What does an antibody do with an arginine that sits in the middle of its target site? The side chain is long and positively charged, and it can make hydrogen bonds as well as lie flat against other side chains. Keep that residue in mind as we go. The target is UPF0235 protein SAMN02745220_01382, from Desulfocapsaceae, and this is the sequence we work with: MSYLAINRDGSLLIRVYVQPKASRNSIIGIHDDALKIAVTSPPVDGKANQAVAGYLAKVLGVAKRDINLSSGQTSRRKVFQVSGKTMEEVHGLIESILAD

The binder is an antibody Fv, a VH domain paired with a VL domain, numbered sequentially along each chain. Its starting sequence is: VH: EVQLVESGGGLIQPGGSLRLSCAASGFTISDYGMSWVRQAPGKGLEWVSVIQASGSTYYADSVKGRFTISRDNSKNTLYLQMSSLRAEDTAVYYCARTKGSYFEYWGQGTMVTVSS VL: DIQMTQSPFTLSASVGDRVTITCRASQSDGSVFNWYQQKPGKAPKLLIYAAINLYSGVPSRFSGSESGTDFTLTISSLQPEDFATYYCQQNFGIPATFGQGTKVEIK

Folding the sequences together gives this model.
């Protein structure tokens, strides 16, 4: 699992590569050890960051407060911290999406 | 209020052993990741070890096999058992409460000196 | 392994100055960056987490930013209590790496 790591406090880190200005929000693949996520938001004023966080919360079934940007405020390569799910749960959800 | 108080530092010969303690108050130690971070005199900070809330433990390569992190939840206390000590282990040792990727609260530190 | 370079090592400044300290990663891999302040004989204190977020109780004159592999701590108007050594810290996962430190001294 190249896009997931366990954080020092036991929470998860997810590497994300963001493709903004898409027609819909979706997980579209793996890009250089990151989960490639398309979002409809433009890349301005943190809107893409909020869109990715909201989309991840929806996909993983956690509250939005459980998804926090940890790195990549102004970069397409971002890291989000996830609380409330195990690595196995998150991996299973993401891999199911990628297999479709 | 969160407080962390380290103790057990001192002067020890190379090859010796020493156990550091970190007494925590204001929170339940088993709910958090707890780390040791050290600082050699006049040098920067170096992460040493962590014990996660789950009880899983991890070590920097420089101390792996020689140091053991543990905790006693009934005493709300974190420990670092150090063995096979070397001159390069000389440092102030801080315990820190870890949140996410960062060290949120720090103790005052305890000095370990390894010298012949 | 990601190499991290903190600059400058020493910075002389006056009260009221704008101070900028930079941490550079050798490549962008999504590592998390945090900033700490340490006064002589004291433990470090967290200032900024996740590159840009001000920790609770930290004065608003402190700010963090990122651009590519460059991570910056800025003090907008230096106060007497801000003369200290500053460390950046990065990690992805468990291991943590600290920068070499920047000592901010009275000019």
């Amino acid at each position: 699992m190249s896009y997931l790591a366990i954080n020092r406090d036991g929470s998860l880190l997810i590497r994300v590569y963001v493709q903004p200005k898409a027609s819909r929000n979706s997980i579209i693949g793996i890009h250089d050890d990151a989960l490639k996520i398309a979002v409809t938001s433009p890349p301005v004023d943190g809107k893409a960051n909020q869109a990715v966080a909201g989309y991840l919360a929806k996909v993983l079934g956690v509250a939005k407060r459980d998804i926090n940007l940890s790195s990549g405020q102004t970069s397409r390569r971002k890291v989000f911290q996830v609380s409330g799910k195990t690595m196995e749960e998150v991996h299973g959800l993401i891999e199911s999406i990628l297999a479709d | 209020e969160v407080q962390l108080v380290e103790s057990g530092g001192g002067l020890i010969q190379p090859g010796g052993s020493l156990r550091l303690s970190c007494a925590a108050s204001g929170f339940t130690i088993s709910d958090y990741g707890m780390s040791w971070v050290r600082q050699a005199p006049g040098k920067g900070l170096e992460w040493v070890s962590v014990i996660q809330a789950s009880g899983s433990t991890y070590y920097a390569d420089s101390v792996k096999g020689r140091f053991t992190i543990s905790r006693d939840n009934s005493k709300n206390t974190l420990y670092l058992q150090m063995s096979s000590l070397r001159a390069e282990d000389t440092a102030v040792y801080y315990c820190a409460r870890t949140k996410g990727s960062y060290f949120e609260y720090w103790g005052q530190g305890t000095m370990v000196t390894v010298s012949s | 392994d990601i190499q991290m370079t903190q600059s400058p090592f020493t910075l002389s400044a006056s009260v009221g100055d704008r101070v900028t300290i930079t941490c550079r990663a050798s490549q962008s891999d999504g590592s998390v960056f945090n900033w700490y302040q340490q006064k002589p004989g004291k433990a470090p204190k967290l200032l900024i987490y996740a590159a840009i977020n001000l920790y609770s109780g930290v004065p608003s004159r402190f700010s963090g930013s990122e651009s590519g592999t460059d991570f910056t701590l800025t003090i907008s108007s230096l106060q007497p209590e801000d003369f200290a050594t500053y460390y950046c810290q990065q990690n992805f996962g468990i291991p943590a790496t600290f920068g070499q430190g920047t000592k901010v001294e009275i000019k």

Every structure and every outcome here is computed by a structure prediction model; none has been tested in the laboratory, so whether any of these designs really binds is unknown.

Our arginine is the target's R8, in a loop beside D9. In the starting model both chains reach it. VH V50, T98 and F103 lie against it, and the backbone of VH S101 hydrogen-bonds to it. From VL, N91 hydrogen-bonds to it and I94 covers it. VL also spreads over the neighbouring strands: F92 sits on the target's A5, L13, R15 and V79, while V32 and A50 rest on S70. In each round a single swap is made in the working design, and the swap is kept only if the prediction improves.

Take VH G100S first, in CDR-H3. Is this swap favourable or unfavourable for binding? Unfavourable, by prediction, so the working design stays as it was. Glycine 100 has no side chain, and its backbone hydrogen-bonds to the target's D9. The model does not place the serine reliably, so we cannot say what replaces that contact. One inference is that even a small added side chain is unwelcome here.

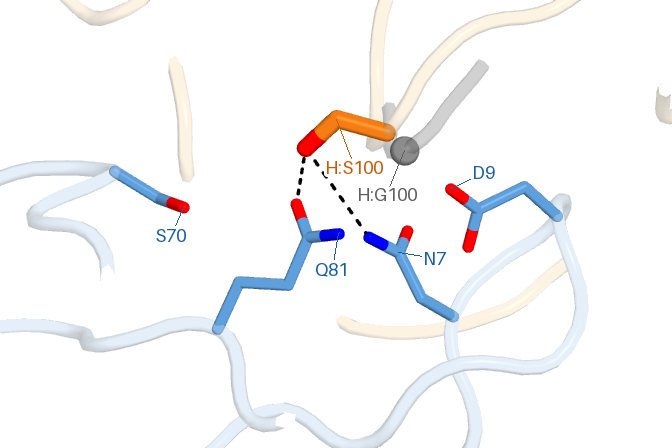
VH G100S in close-up, with the old side chain in gray, the new one in orange and the target's N7, D9, S70 and Q81 in blue. Each close-up shows one of several predicted models, with close polar atoms joined by dashes; only those that persist from model to model count as bonds in the text.

Now move to CDR-L1 of VL. Does binding survive G30R intact? No, it is predicted to weaken, and glycine stays. The backbone of G30 hydrogen-bonds to the target's S71. Arginine brings a long, charged side chain to a position that had none, and the model gives it no dependable position. The bulk and charge may both be at fault; this swap cannot separate them.

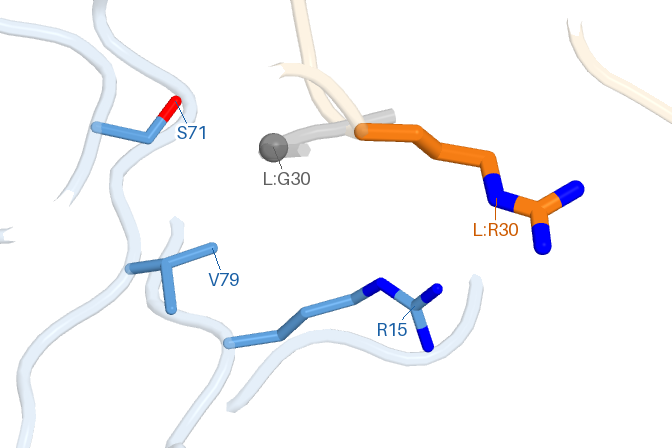
VL G30R, with the variant laid onto the earlier design's pose, near the target's R15, S71 and V79.

What does VL A50Q, in CDR-L2, do to the binding of the binder? The model expects it to impair binding, and A50 is retained. This alanine is a small apolar contact resting on the target's S70. Glutamine is longer and polar, and its placement is uncertain. Perhaps the extra length is hard to fit, perhaps the polarity is the problem. Hold that question, because one swap cannot settle it.

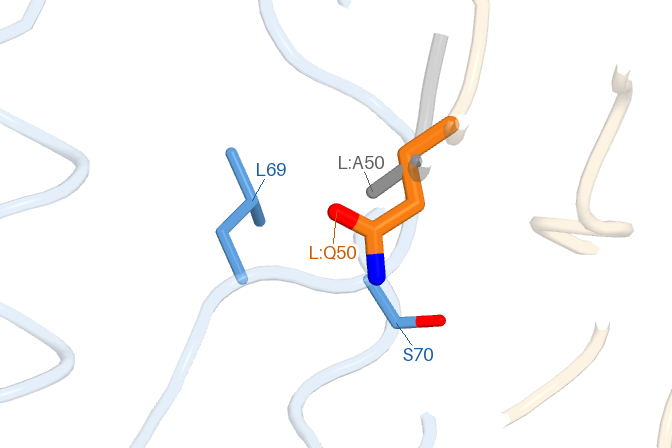
VL A50Q in close-up, with the target's L69 and S70.

How would you categorise VL I52W, also in CDR-L2: affinity-enhancing, affinity-reducing or affinity-neutral? Affinity-reducing, the model predicts, and the swap is dropped. I52 lies against the target's Q73. Tryptophan is apolar too, but far larger, and its position in the model is unreliable. A plausible reading is that the site has no easy room for so much ring.

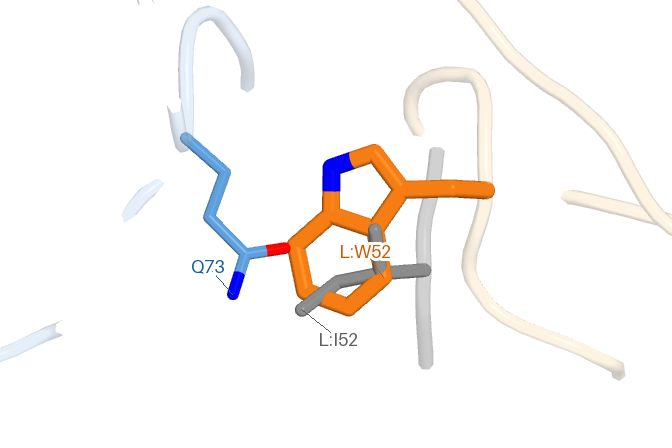
VL I52W in close-up, with the target's Q73.

Next comes VL V32T, in CDR-L1, where the two side chains are nearly the same size. Favourable or unfavourable? Predicted unfavourable, so V32 remains. Valine rests against the target's S70. Threonine puts a hydroxyl where valine has a methyl, and the model cannot settle where it goes. Since size hardly changes, the likelier cause is the loss of apolar character.

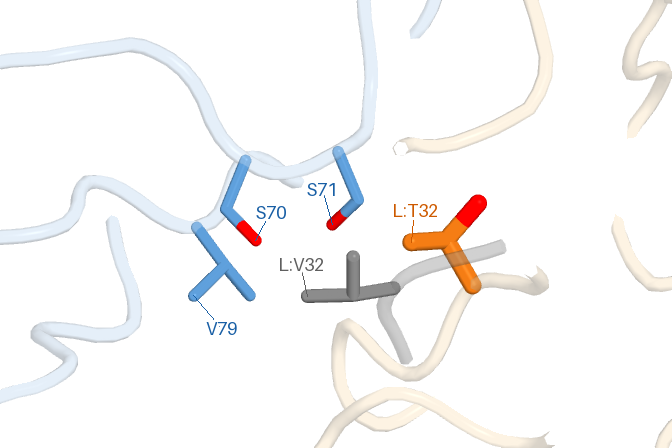
VL V32T in close-up, with the target's S70, S71 and V79.

Does binding survive VL F92I, in CDR-L3? It weakens, according to the prediction, and the phenylalanine is kept. F92 has the broadest apolar contact in the starting interface, touching the target's A5, L13, R15 and V79. Isoleucine is still apolar, but it is smaller and has no aromatic ring. Its pose is not trustworthy, so we infer, without seeing it directly, that the ring's broad surface matters.

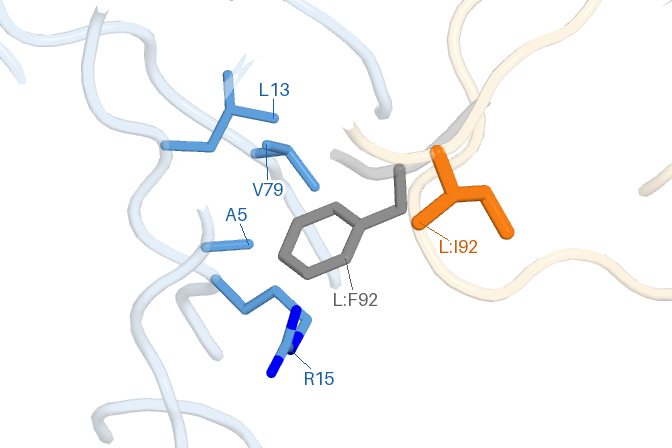
VL F92I in close-up, with the target's A5, L13, R15 and V79.

Stay in CDR-L3 and return to our arginine. What does VL N91D do to the binding of the binder? It is predicted to enhance it, and D91 joins the working design. Before the swap, N91 makes a hydrogen bond to the target's R8. Afterwards, D91 forms a salt bridge with the same residue. The chemistry is simple: a negative side chain suits a positive partner better than a neutral one does. VH S101 also gains a hydrogen bond to the target's N7, which may contribute.

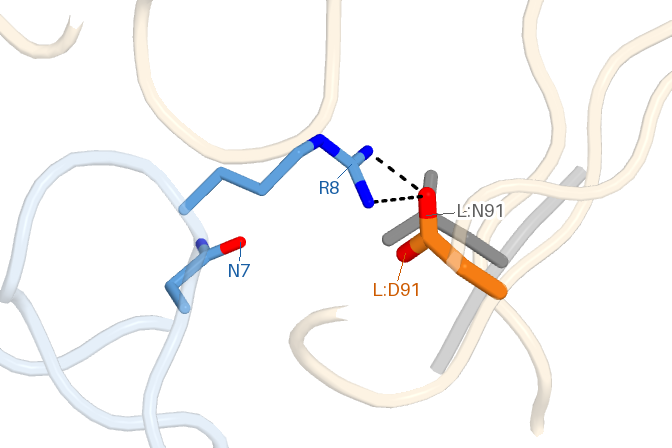
VL N91D in close-up, with the target's N7 and R8.

Three positions along the same loop, how do we categorise VL I94W? Affinity-reducing, and by a large margin in the prediction; I94 stays. The isoleucine lies against the target's R8. You might expect a big aromatic side chain to cover an arginine well, but the model finds no settled place for this one. Its size is the probable difficulty.

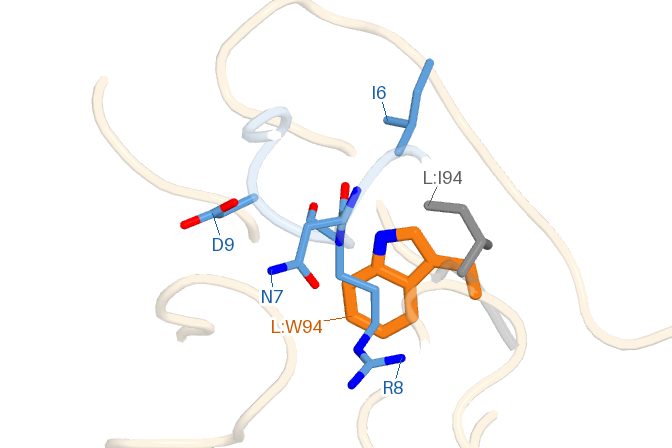
VL I94W, with the variant laid onto the earlier design's pose, near the target's I6, N7, R8 and D9.

Now a reversal of charge in CDR-L1: is VL D29R favourable or unfavourable? Favourable, the model predicts, and R29 is carried forward. This should make you pause, because D29 has a salt bridge with the target's R15, and the swap gives it up and leaves two positive charges near each other. In exchange, R29 forms a salt bridge with the target's D33, and its backbone still hydrogen-bonds to R15. Nearby, the backbone of G30 gains a hydrogen bond to R15, V32 trades V79 for L13, and I94 pairs backbone to backbone with I6. The new partner at D33 is a reasonable explanation, though these other shifts may share the credit.

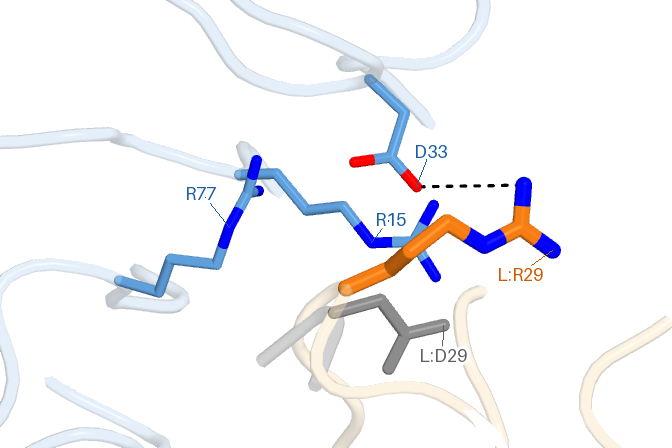
VL D29R in close-up, with the target's R15, D33 and R77.

Two residues along, does binding survive VL S31D intact? No, the prediction is far worse, and S31 is kept. The backbone hydrogen bond to the target's S71 is present before and after, so the direct contact does not explain the drop. What disappears lies elsewhere: the G30 backbone bond to R15 and the I94 backbone pairing with I6. The added negative charge may disturb the loop, but that is only an inference.

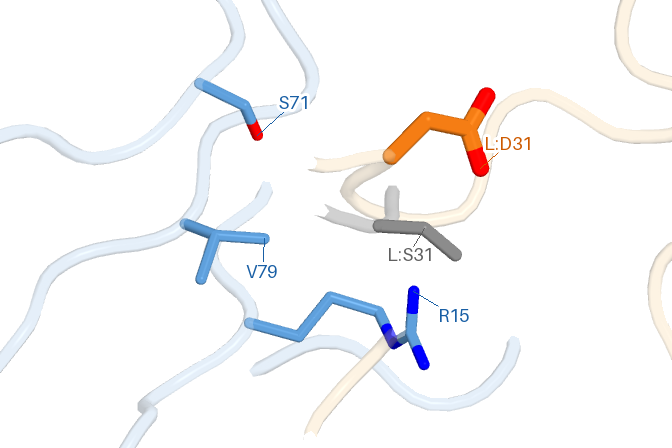
VL S31D in close-up, with the target's R15, S71 and V79.

Over to CDR-H3. What does VH F103L do to the binding of the binder? It is expected to impair it, and F103 stays. The phenylalanine lies against the target's R8, while the leucine makes only slight contact with it. VH S101 gains a backbone hydrogen bond to N7, but VL I94 loses its contact with I6 and its backbone bonds to I6 and R8. The simplest inference is that a smaller side chain without a ring covers the arginine less well.

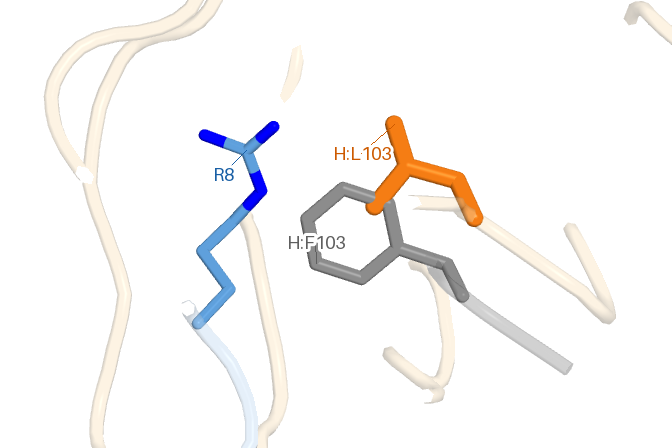
VH F103L in close-up, with the target's R8.

How do we categorise VH G33A, in CDR-H1, which adds a single methyl group? Affinity-enhancing, by prediction, and A33 enters the working design. Glycine 33 only grazes the target's R8 and D9; alanine rests properly against D9. Around it, the side chain of VH Q52 gains a hydrogen bond to the backbone of R8, and G100 pairs backbone to backbone with D9. VH W47 gives up its contact with R8. The added methyl probably fills a small space, though we cannot say how much the neighbouring gains contribute.

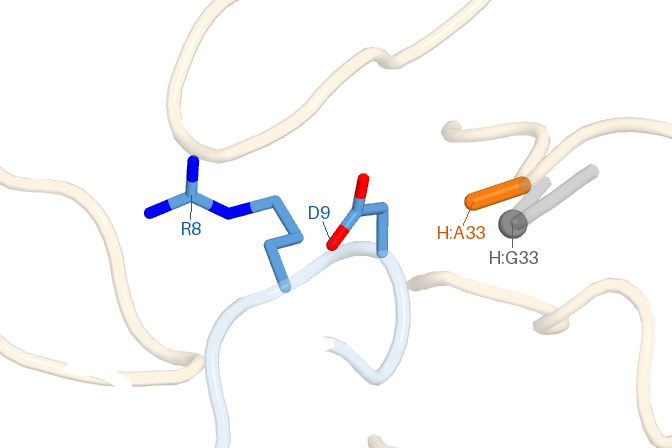
VH G33A in close-up, with the target's R8 and D9.

Here VL S31D returns, now in a working design that carries A33. Is it favourable or unfavourable this time? Unfavourable again in the model, and serine remains. Yet this time D31 does form a salt bridge with the target's R15 and keeps its backbone bond to S71. Set against that, the G30 backbone bond moves from R15 to S71, V32 leaves L13, and F92 leaves Y3. A new charge pair, it seems, need not repay what is lost around it.

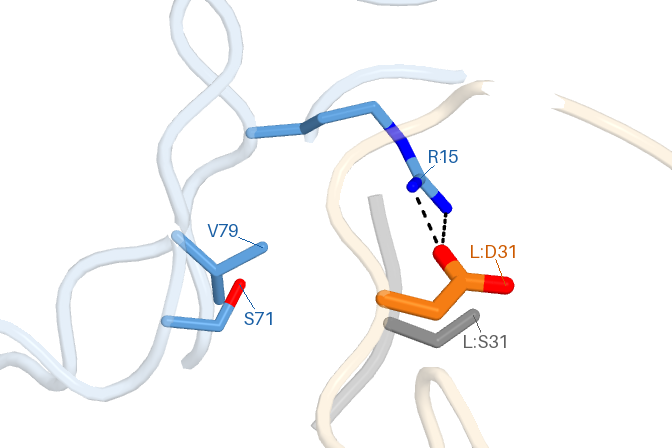
VL S31D in close-up on the design carrying VH A33, with the target's R15, S71 and V79.

What about a residue that makes no steady contact with the target at all? Does binding survive VL Y55H, in CDR-L2? It is predicted to weaken, and Y55 is retained. The histidine has no steady target contact either. The listed changes are at a distance: VH S101's backbone bond shifts from R8 to N7, VL I94 loses I6, VL P95 loses its backbone bond to R8, and VH W47 gains contact with R8. Why this swap causes them, the contacts do not tell us.

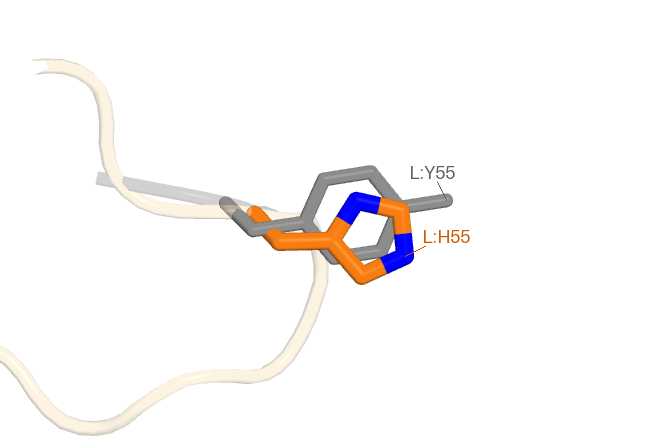
VL Y55H in close-up, with no target residue near enough to be drawn.

Recall the open question about VL position 50. What does A50L do to the binding of the binder? It impairs it in the prediction, and alanine stays. Leucine still rests on the target's S70, but VH S101 loses its backbone bond to R8, V32 leaves L13 and F92 leaves Y3. Leucine is larger but not polar, so polarity alone cannot explain both failures here. Size is the feature that the two rejected side chains share.

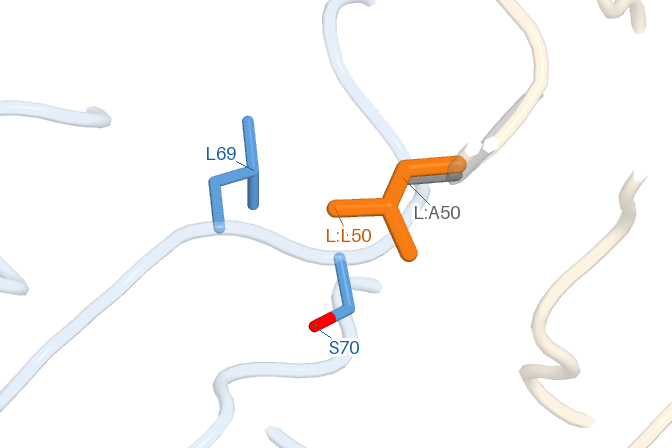
VL A50L in close-up, with the target's L69 and S70.

Categorise VH V50I, in CDR-H2, a change of one carbon. Affinity-reducing, and far worse by prediction, so V50 is kept. Both side chains lie against the target's R8. VL G93 even gains a backbone bond to R8, while F92 loses Y3. These contacts do not account for so large a drop; a tight fit around valine is possible, but unproven.

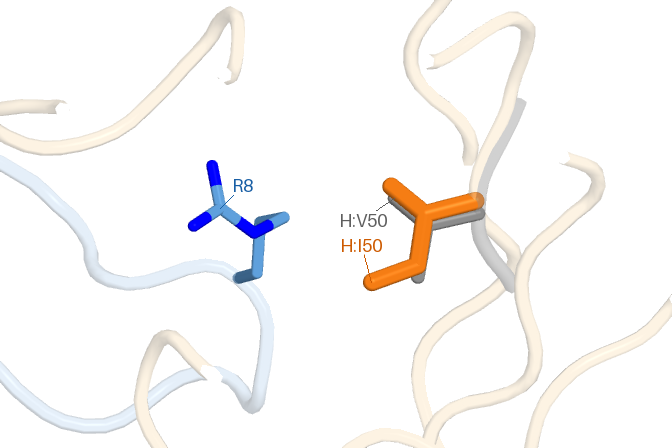
VH V50I in close-up, with the target's R8.

Finally, VH Q52F, in the same loop: favourable or unfavourable? Strongly unfavourable in the prediction, and Q52 remains. The glutamine side chain hydrogen-bonds to the backbones of the target's N7 and R8 and rests against D9. Phenylalanine cannot make those hydrogen bonds, and the model does not place it with confidence. Losing that polar function is the likeliest reason.

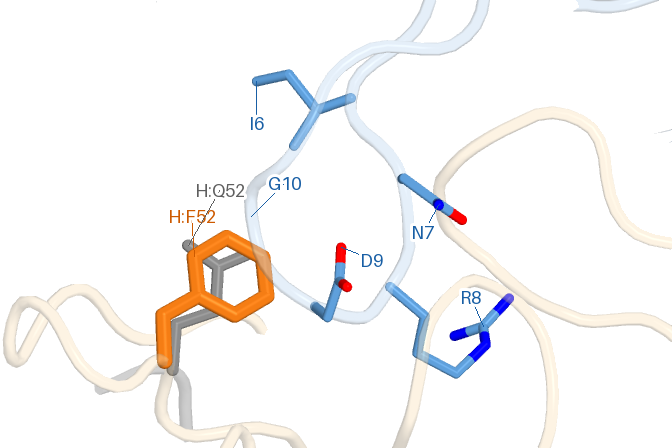
VH Q52F in close-up, with the target's I6, N7, R8, D9 and G10.

The best design, then, is the start plus VL N91D, VL D29R and VH G33A. It is predicted to be far better than the start, with a confidently modelled interface. Its sequence is: VH: EVQLVESGGGLIQPGGSLRLSCAASGFTISDYAMSWVRQAPGKGLEWVSVIQASGSTYYADSVKGRFTISRDNSKNTLYLQMSSLRAEDTAVYYCARTKGSYFEYWGQGTMVTVSS VL: DIQMTQSPFTLSASVGDRVTITCRASQSRGSVFNWYQQKPGKAPKLLIYAAINLYSGVPSRFSGSESGTDFTLTISSLQPEDFATYYCQQDFGIPATFGQGTKVEIK

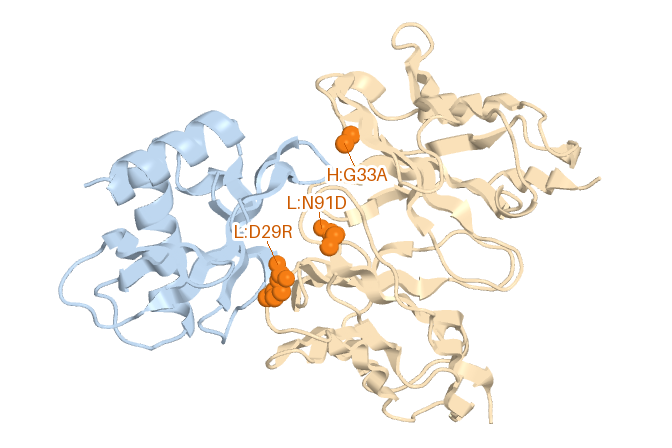
The whole final complex, with the target in pale blue, the binder in pale orange and the side chains that differ from the start as orange spheres.

So what does this target want from a binder? The predictions favor a negative side chain at VL 91 to pair with R8, and an apolar surround for that arginine: valine at VH 50, phenylalanine at VH 103 and isoleucine at VL 94. They favor glutamine at VH 52, where the side chain can bond to the target's backbone, and alanine at VH 33 beside D9.

Across the strands, they favor phenylalanine at VL 92, valine at VL 32, and the modest side chains of alanine at VL 50 and isoleucine at VL 52. Arginine at VL 29 appears to suit D33, though neighbouring contacts change with it. Glycine is preferred over the one alternative tried at both VH 100 and VL 30.

What should you avoid? Be wary of extra bulk at VL 50, 52 and 94, and at VH 50, where even one carbon is costly for reasons the contacts leave open. Be wary, too, of chasing every charge. Aspartate at VL 31 is predicted to hurt in both settings, even when it pairs with R15, whereas giving up the aspartate at VL 29 that pairs with R15 accompanies a gain. And do not treat a residue without target contacts as free to change: VL Y55 makes none that is steady, yet the model still prefers it to histidine.